The binder, a nanobody, covers a mostly helical surface of the Excise protein from Bippervirus, where positively charged arginines lie among tyrosines and small hydrophobic residues. All structures and effects described here are model predictions, and none has been tested in the laboratory.

Target sequence: MTDTTATTSDPPEPELTARQAAAEFGVPQRVFQYAAQRGLIPNRRVGNAYLLNRSGCAAYATAYRSRRRDRAAS

Starting nanobody: QVQLVQSGGGLVQAGGSLRLSCAASVRDFSNFFLGWYRQAPGKQRELVADIFDFGFPKYADSGKGRFTISRDNAKNTVYLQMNRLKPEDTAVYYCHAEDADDEGRSAWGQGTQVTVSS

Backbone model:
């Protein structure tokens, strides 16, 4: 009856686990877990996992690396 | 290693305020997860507040609305502002710091007593 709207709506957002995001963006997994837990990256729970919006992970990783570049290496 | 030195505790009347400070001896402070914990006699140590990024702190329900965690990366210091203190807030308060990139680089502060008299 009312199932026609999905075919013309936005495409599905790619989603990643914190582990997958860490592997893709080179940022520690716990940083993505922190971000998901705080709602800093759009996410949802499916079963036992957080699934994070990939574009949100990319944006967060860029900000994370930028902050690291501003700090002197020890 | 990481060394943390706390200050700012003491005795205060109910309804009063205290600001706890925790200074770190590190060069990469801004990449640390930071937290404040407390332990009352006979109880387990519990999280009070933590922060990694500016503007995104998390608070335990017991202090929400009264306590504020903040960090000053230029001074390598994390703070806990405690307002409207209650006798139930009496505890030893500990700061904790952990390097986001190196989980073995972590430490606890020495603890500071906060005592709230009725």
């Amino acid at each position: 009856m009312t199932d026609t709207t999905a075919t013309t709506s936005d495409p599905p957002e790619p989603e990643l686990t914190a582990r997958q995001a860490a592997a893709e963006f080179g940022v520690p997994q716990r940083v993505f877990q922190y971000a998901a837990q705080r709602g800093l990256i759009p996410n949802r729970r499916v079963g036992n996992a957080y699934l994070l919006n990939r574009s949100g992970c990319a944006a967060y990783a860029t900000a994370y690396r930028s902050r690291r570049r501003d700090r002197a290496a020890s | 290693q990481v060394q943390l030195v706390q200050s700012g505790g003491g005795l205060v009347q109910a309804g009063g305020s205290l600001r706890l400070s925790c200074a770190a001896s590190v060069r990469d402070f801004s990449n640390f997860f930071l937290g404040w914990y407390r332990q009352a006699p006979g109880k387990q140590r519990e999280l009070v507040a933590d922060i990694f990024d500016f503007g995104f702190p998390k608070y335990a329900d017991s202090g929400k609305g009264r306590f504020t965690i903040s960090r000053d990366n230029a001074k390598n210091t994390v703070y806990l502002q405690m307002n409207r203190l209650k006798p139930e807030d009496t505890a030893v308060y500990y700061c904790h710091a952990e390097d986001a990139d190196d989980e073995g680089r972590s430490a606890w502060g020495q603890g500071t007593q906060v005592t709230v008299s009725s």

The surface comprises target R30, V31, Y34, A35, Q37, R38, Y60, Y64, R67, R68 and R71 in helices, and P28 and L40 in loops. Nanobody numbering is sequential, and substitutions always refer to the nanobody. Each variant is built on the best design so far and compared with it. At first this is the starting nanobody, which cannot be placed reliably on the target.

## Variant 1: D50F+F52Y

The D50F+F52Y variant is predicted to bind more weakly than the starting design. It replaces a CDR2 carboxylate with an aromatic ring and adds a hydroxyl to a nearby ring. Its placement is uncertain, so contacts offer no explanation.

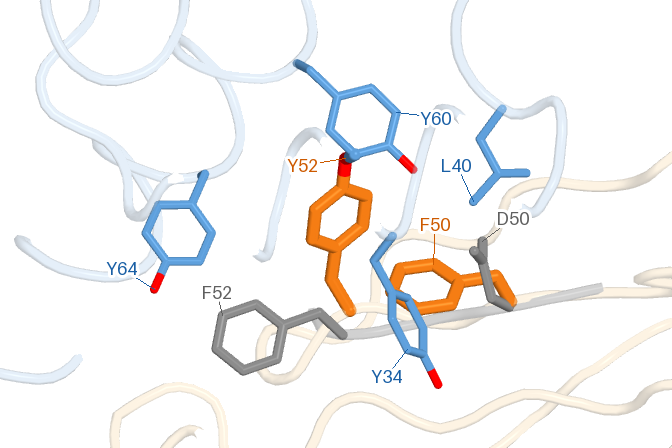
D50F+F52Y near target Y34, L40, Y60 and Y64, with the earlier binder overlaid on the new pose (old side chains gray, new orange, target residues blue). In every panel, a dashed line is a polar contact in that particular model; only those that persist from model to model count as bonds in the text.

## Variant 2: S30A+D50G

Modelling S30A+D50G suggests poorer binding. CDR1 loses a hydroxyl and CDR2 an acidic side chain. Less negative charge could be unhelpful against arginines, but no dependable pose supports this inference.

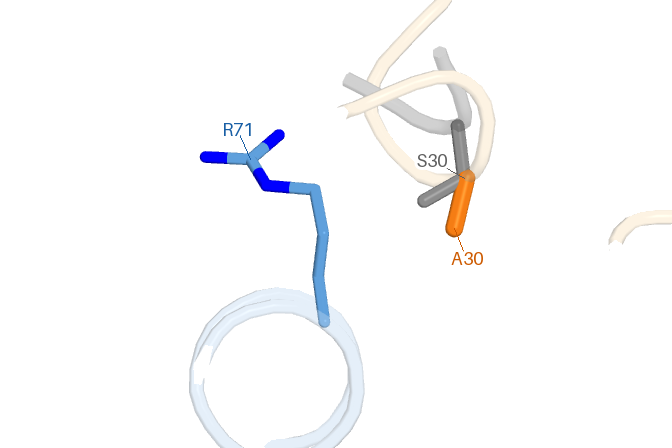
S30A beside target R71.

## Variant 3: D53P+E98T

The predicted effect of D53P+E98T on binding is negative. CDR2 and CDR3 each lose an acid, and proline restricts the backbone. The binding geometry remains unresolved.

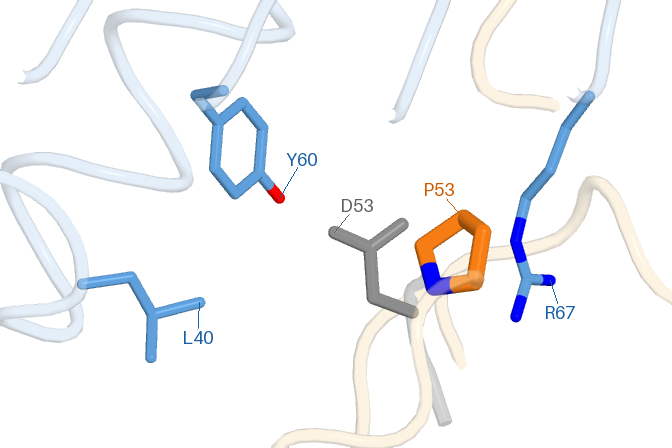
D53P with target L40, Y60 and R67.

## Variant 4: S30G+F33G

With S30G+F33G, the nanobody is expected to be a looser binder than the starting design. Glycines strip side chains from CDR1 and may make it more flexible, though no trustworthy contacts are available to show the cause.

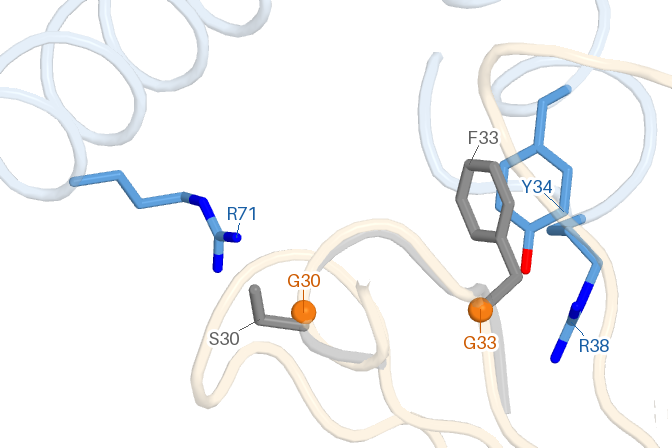
S30G+F33G near target Y34, R38 and R71, with the earlier binder overlaid on the new pose.

## Variant 5: F52R

The F52R variant is predicted to show weaker binding. A positive charge in CDR2 may be repelled by this basic surface, although the pose is too uncertain to tell.

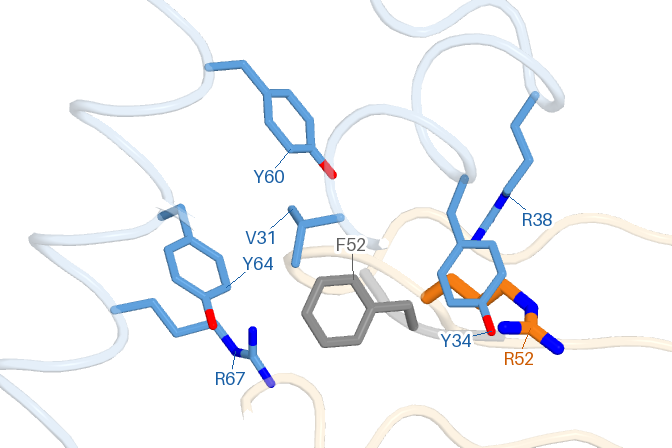
F52R among target V31, Y34, R38, Y60, Y64 and R67.

## Variant 6: D50E+D101V

Modelling D50E+D101V points to poorer binding. A CDR2 acid grows longer and a CDR3 acid becomes hydrophobic. Without a defined interface, their effects cannot be traced.

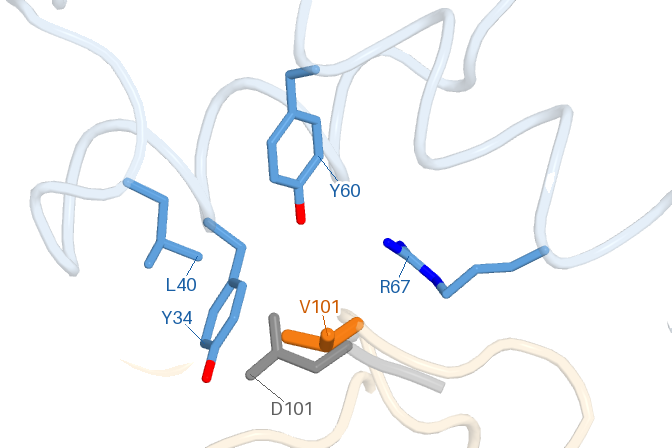
D101V with target Y34, L40, Y60 and R67, the earlier binder overlaid on the new pose.

## Variant 7: N31D+D101Y

The computed effect of N31D+D101Y is roughly neutral. CDR1 gains a negative charge as CDR3 exchanges one for a ring. The nanobody still has no settled position, and the starting design is retained.

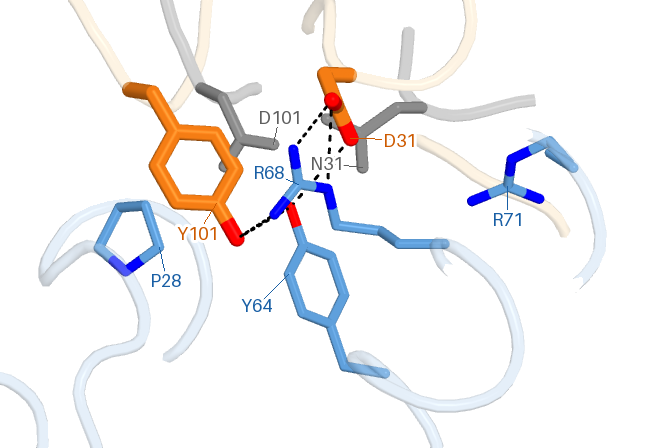
N31D+D101Y near target P28, Y64, R68 and R71.

## Variant 8: F52Y+D101S

With F52Y+D101S, the nanobody is predicted to bind more loosely. CDR2 position 52 stays aromatic while CDR3 loses a charge. Again there are no reliable contacts to interpret.

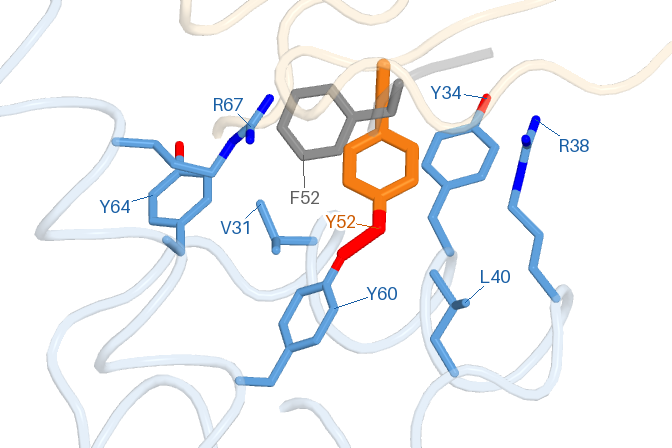
F52Y among target V31, Y34, R38, L40, Y60, Y64 and R67.

## Variant 9: F52L

The F52L variant is expected to bind far more strongly than the starting design. A well-defined complex emerges, with CDR2 L52 resting against target Y34 and R38. Leucine keeps the hydrophobic character of phenylalanine with less bulk, which probably lets the surrounding loops settle onto the target. F52L is carried forward.

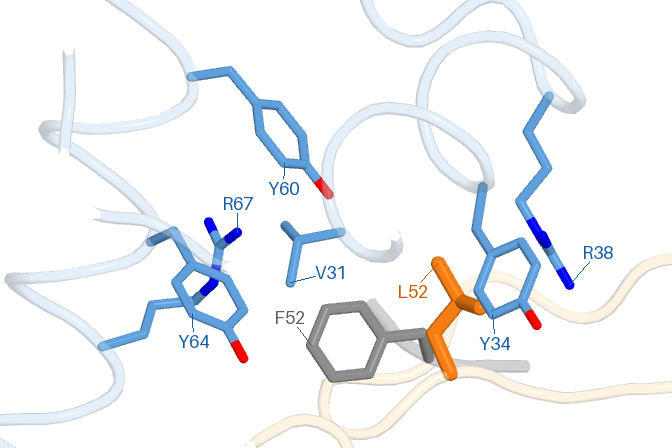
F52L among target V31, Y34, R38, Y60, Y64 and R67.

## Variant 10: F56L+E98R

Modelling F56L+E98R suggests much poorer binding than the best design so far. CDR3 E98 forms a salt bridge with target R30 and a hydrogen bond to Y34, whereas R98 has neither and brings a like charge close to R30. In CDR2, L56 still touches target L40, but contacts R38 without the backbone hydrogen bond of F56. Nanobody D53 also leaves target Y64 and pairs with R71. Charge repulsion is a plausible cause, though the substitutions are not separated here.

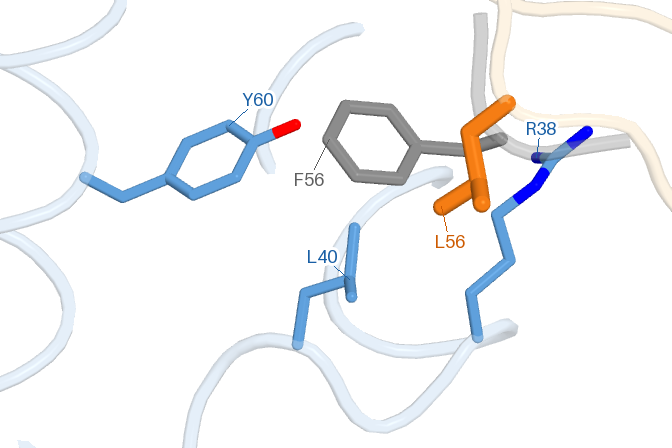
F56L beside target R38, L40 and Y60.

## Variant 11: E98D

The predicted effect of E98D is strongly negative. The shorter acid keeps the salt bridge to target R30 and the hydrogen bond to Y34, but nanobody E103 loses its own salt bridge to R30. Glutamate's reach may allow both CDR3 acids to engage that arginine, so charge alone appears insufficient.

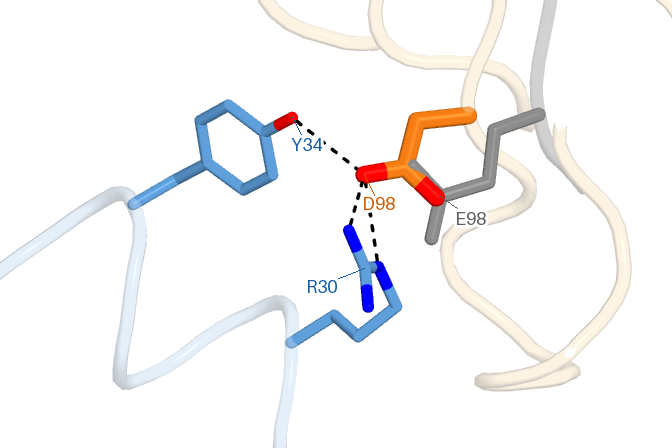
E98D beside target R30 and Y34.

## Variant 12: L52W

With L52W, the nanobody is expected to be a much looser binder. Leucine lies against target Y34 and R38, whereas tryptophan leaves the complex without a dependable pose. As with phenylalanine, the ring is probably too bulky for this site.

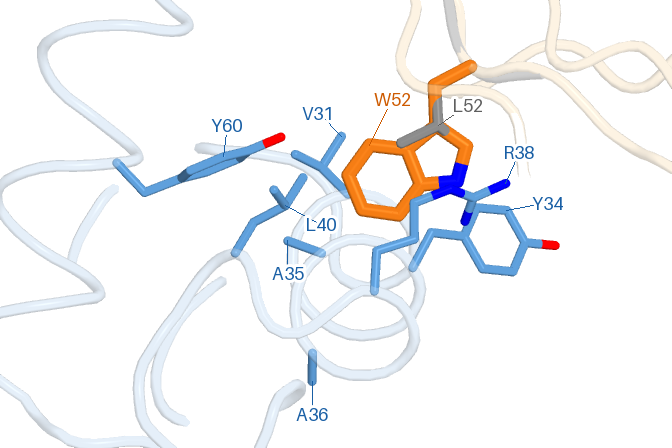
L52W near target V31, Y34, A35, R38, L40 and Y60, with the variant overlaid on the earlier pose.

## Variant 13: S30Q+A100I

The S30Q+A100I variant is predicted to bind more strongly than the best design so far. CDR3 A100 only grazes target P28 and Y64, while I100 sits against P28 and makes a backbone hydrogen bond with R30. CDR1 Q30 preserves serine's contact and backbone hydrogen bond with target R71. Elsewhere, nanobody D53 trades a backbone hydrogen bond to R71 for a salt bridge, and the positive charge of nanobody K58 no longer crowds target R38. Better hydrophobic filling at P28 may contribute, but neither substitution is tested alone. Both are kept.

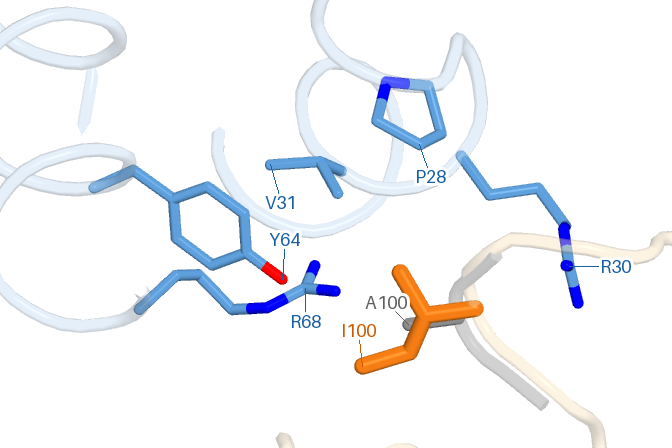
A100I with target P28, R30, V31, Y64 and R68.

## Variant 14: L52M+S106Y

Modelling L52M+S106Y suggests better binding. Like leucine, M52 nestles against target Y34 and R38, while CDR3 position 106 has no lasting target contact before or after. Nanobody D50 gains a backbone hydrogen bond with target R38, and nanobody D99 and I100 lose theirs with R30. Flexible methionine may fit more closely, but an indirect effect of Y106 is also possible. Both are carried forward.

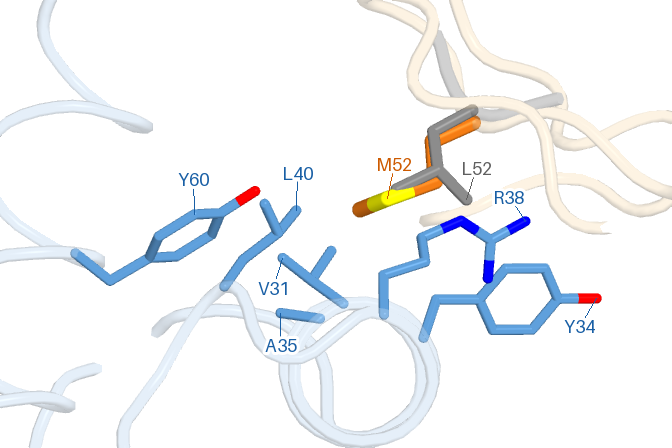
L52M among target V31, Y34, A35, R38, L40 and Y60.

## Variant 15: I100L+E103D

The computed effect of I100L+E103D is strongly negative. The pose shifts, and CDR3 residue 100 moves from target P28 to R30, V31 and Y34, while nanobody F33 loses R30 and V31. D103 retains the salt bridge with target R30 but lacks glutamate's close packing against it. New salt bridges to target R67 and R68 apparently do not compensate. Either substitution could drive the rearrangement.

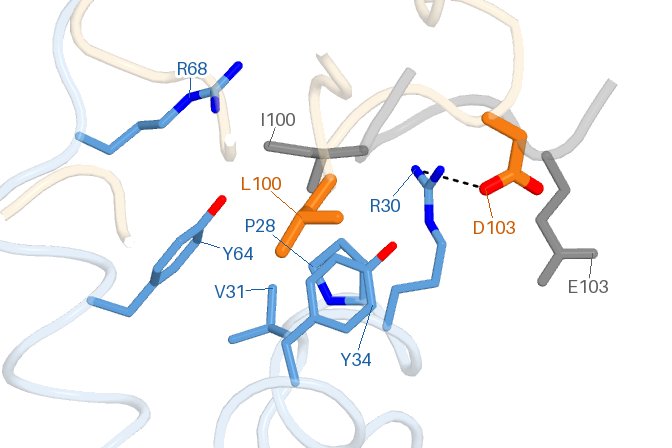
I100L+E103D near target P28, R30, V31, Y34, Y64 and R68.

## Variant 16: F54D+F56E

With F54D+F56E, the nanobody is predicted to bind far more loosely. In CDR2, F54 lies across target Y64, R67, R68 and R71, but D54 reaches only Y64 and R67. E56 keeps the backbone hydrogen bond with target R38 and gives up contact with L40. Both acids form salt bridges with R67, yet these seem a poor exchange for the lost nonpolar contact. Arginines offer flat faces and aliphatic stems to an aromatic ring, so they need not always be met with acids.

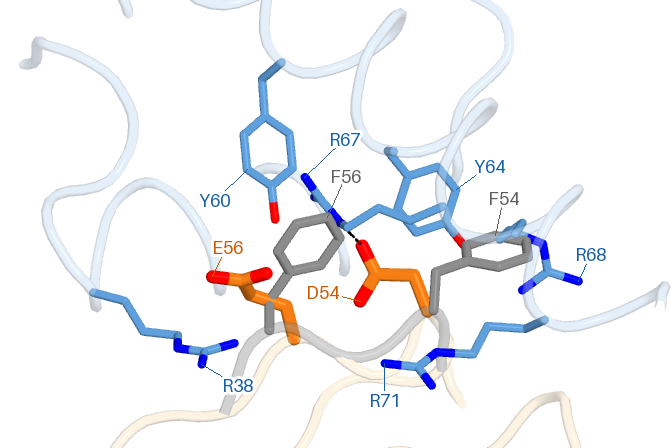
F54D+F56E near target R38, Y60, Y64, R67, R68 and R71, with the earlier binder overlaid on the new pose.

## Variant 17: F33Y+F56W

The F33Y+F56W variant is expected to show much weaker binding. CDR1 F33 touches target R30, V31 and Y34, whereas Y33 keeps only Y34 and nanobody I100 takes up contact with that patch. W56 preserves its predecessor's contacts and extends to target R67, but nanobody D53 loses its bonds to target Y64 and R71. The larger rings may displace neighbouring residues, though their individual roles are unresolved.

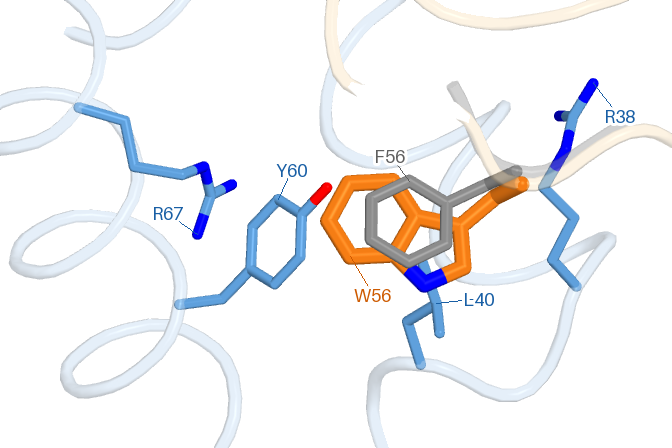
F56W beside target R38, L40, Y60 and R67.

## Variant 18: F56V

Modelling F56V suggests essentially unchanged binding. Valine maintains the backbone hydrogen bond with target R38 and the contact with L40, and also leans against R38. An aromatic ring therefore seems dispensable here. With no clear gain, F56 is retained.

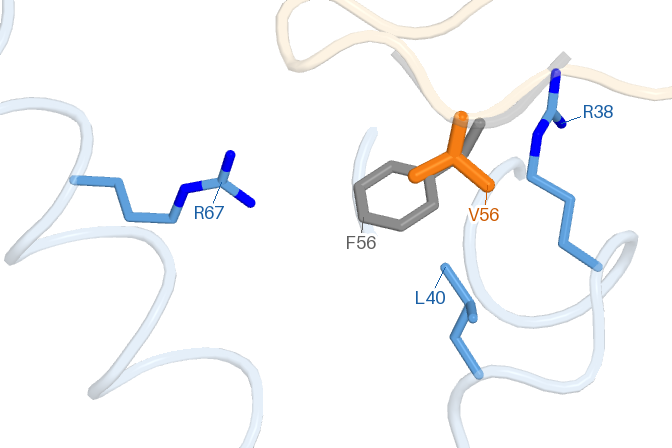
F56V beside target R38, L40 and R67.

## Final design and target preferences

The best design overall is variant 14, which differs from the start by S30Q+F52M+A100I+S106Y. It is predicted to bind far better, through a confidently modelled interface.

Final sequence: QVQLVQSGGGLVQAGGSLRLSCAASVRDFQNFFLGWYRQAPGKQRELVADIMDFGFPKYADSGKGRFTISRDNAKNTVYLQMNRLKPEDTAVYYCHAEDIDDEGRYAWGQGTQVTVSS

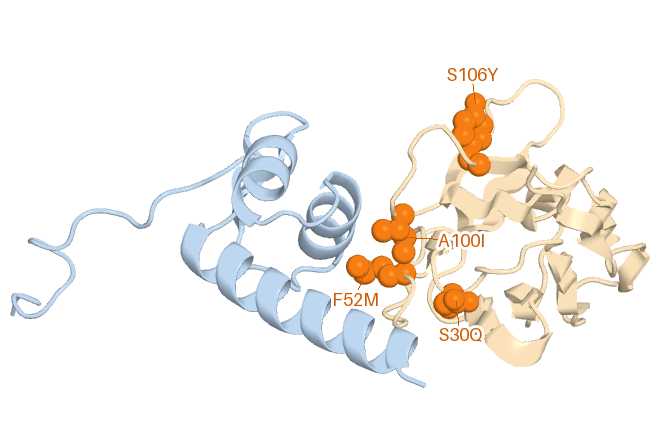
The final complex, with the target pale blue, the nanobody pale orange and side chains that differ from the start shown as orange spheres.

The predictions favor a nonaromatic hydrophobic residue, methionine or leucine, at nanobody position 52 against target Y34 and R38. Further packing comes from nanobody F33 on target R30, V31 and Y34, from F54 across Y64, R67, R68 and R71, and from I100 on P28. At position 56, either phenylalanine or valine covers target L40.

Acids complement the target's arginines: nanobody E98 and E103 pair with R30, D50 with R38, D53 with R71 and D101 with R68. Position 98 appears to need the full length of glutamate.

The predictions disfavor aromatic rings or arginine at position 52 and aspartate at 98. On the evidence of paired substitutions only, they also argue against positive charge facing target R30, acids at 54 and 56, larger rings at 33 and 56, and I100L together with a shorter acid at 103.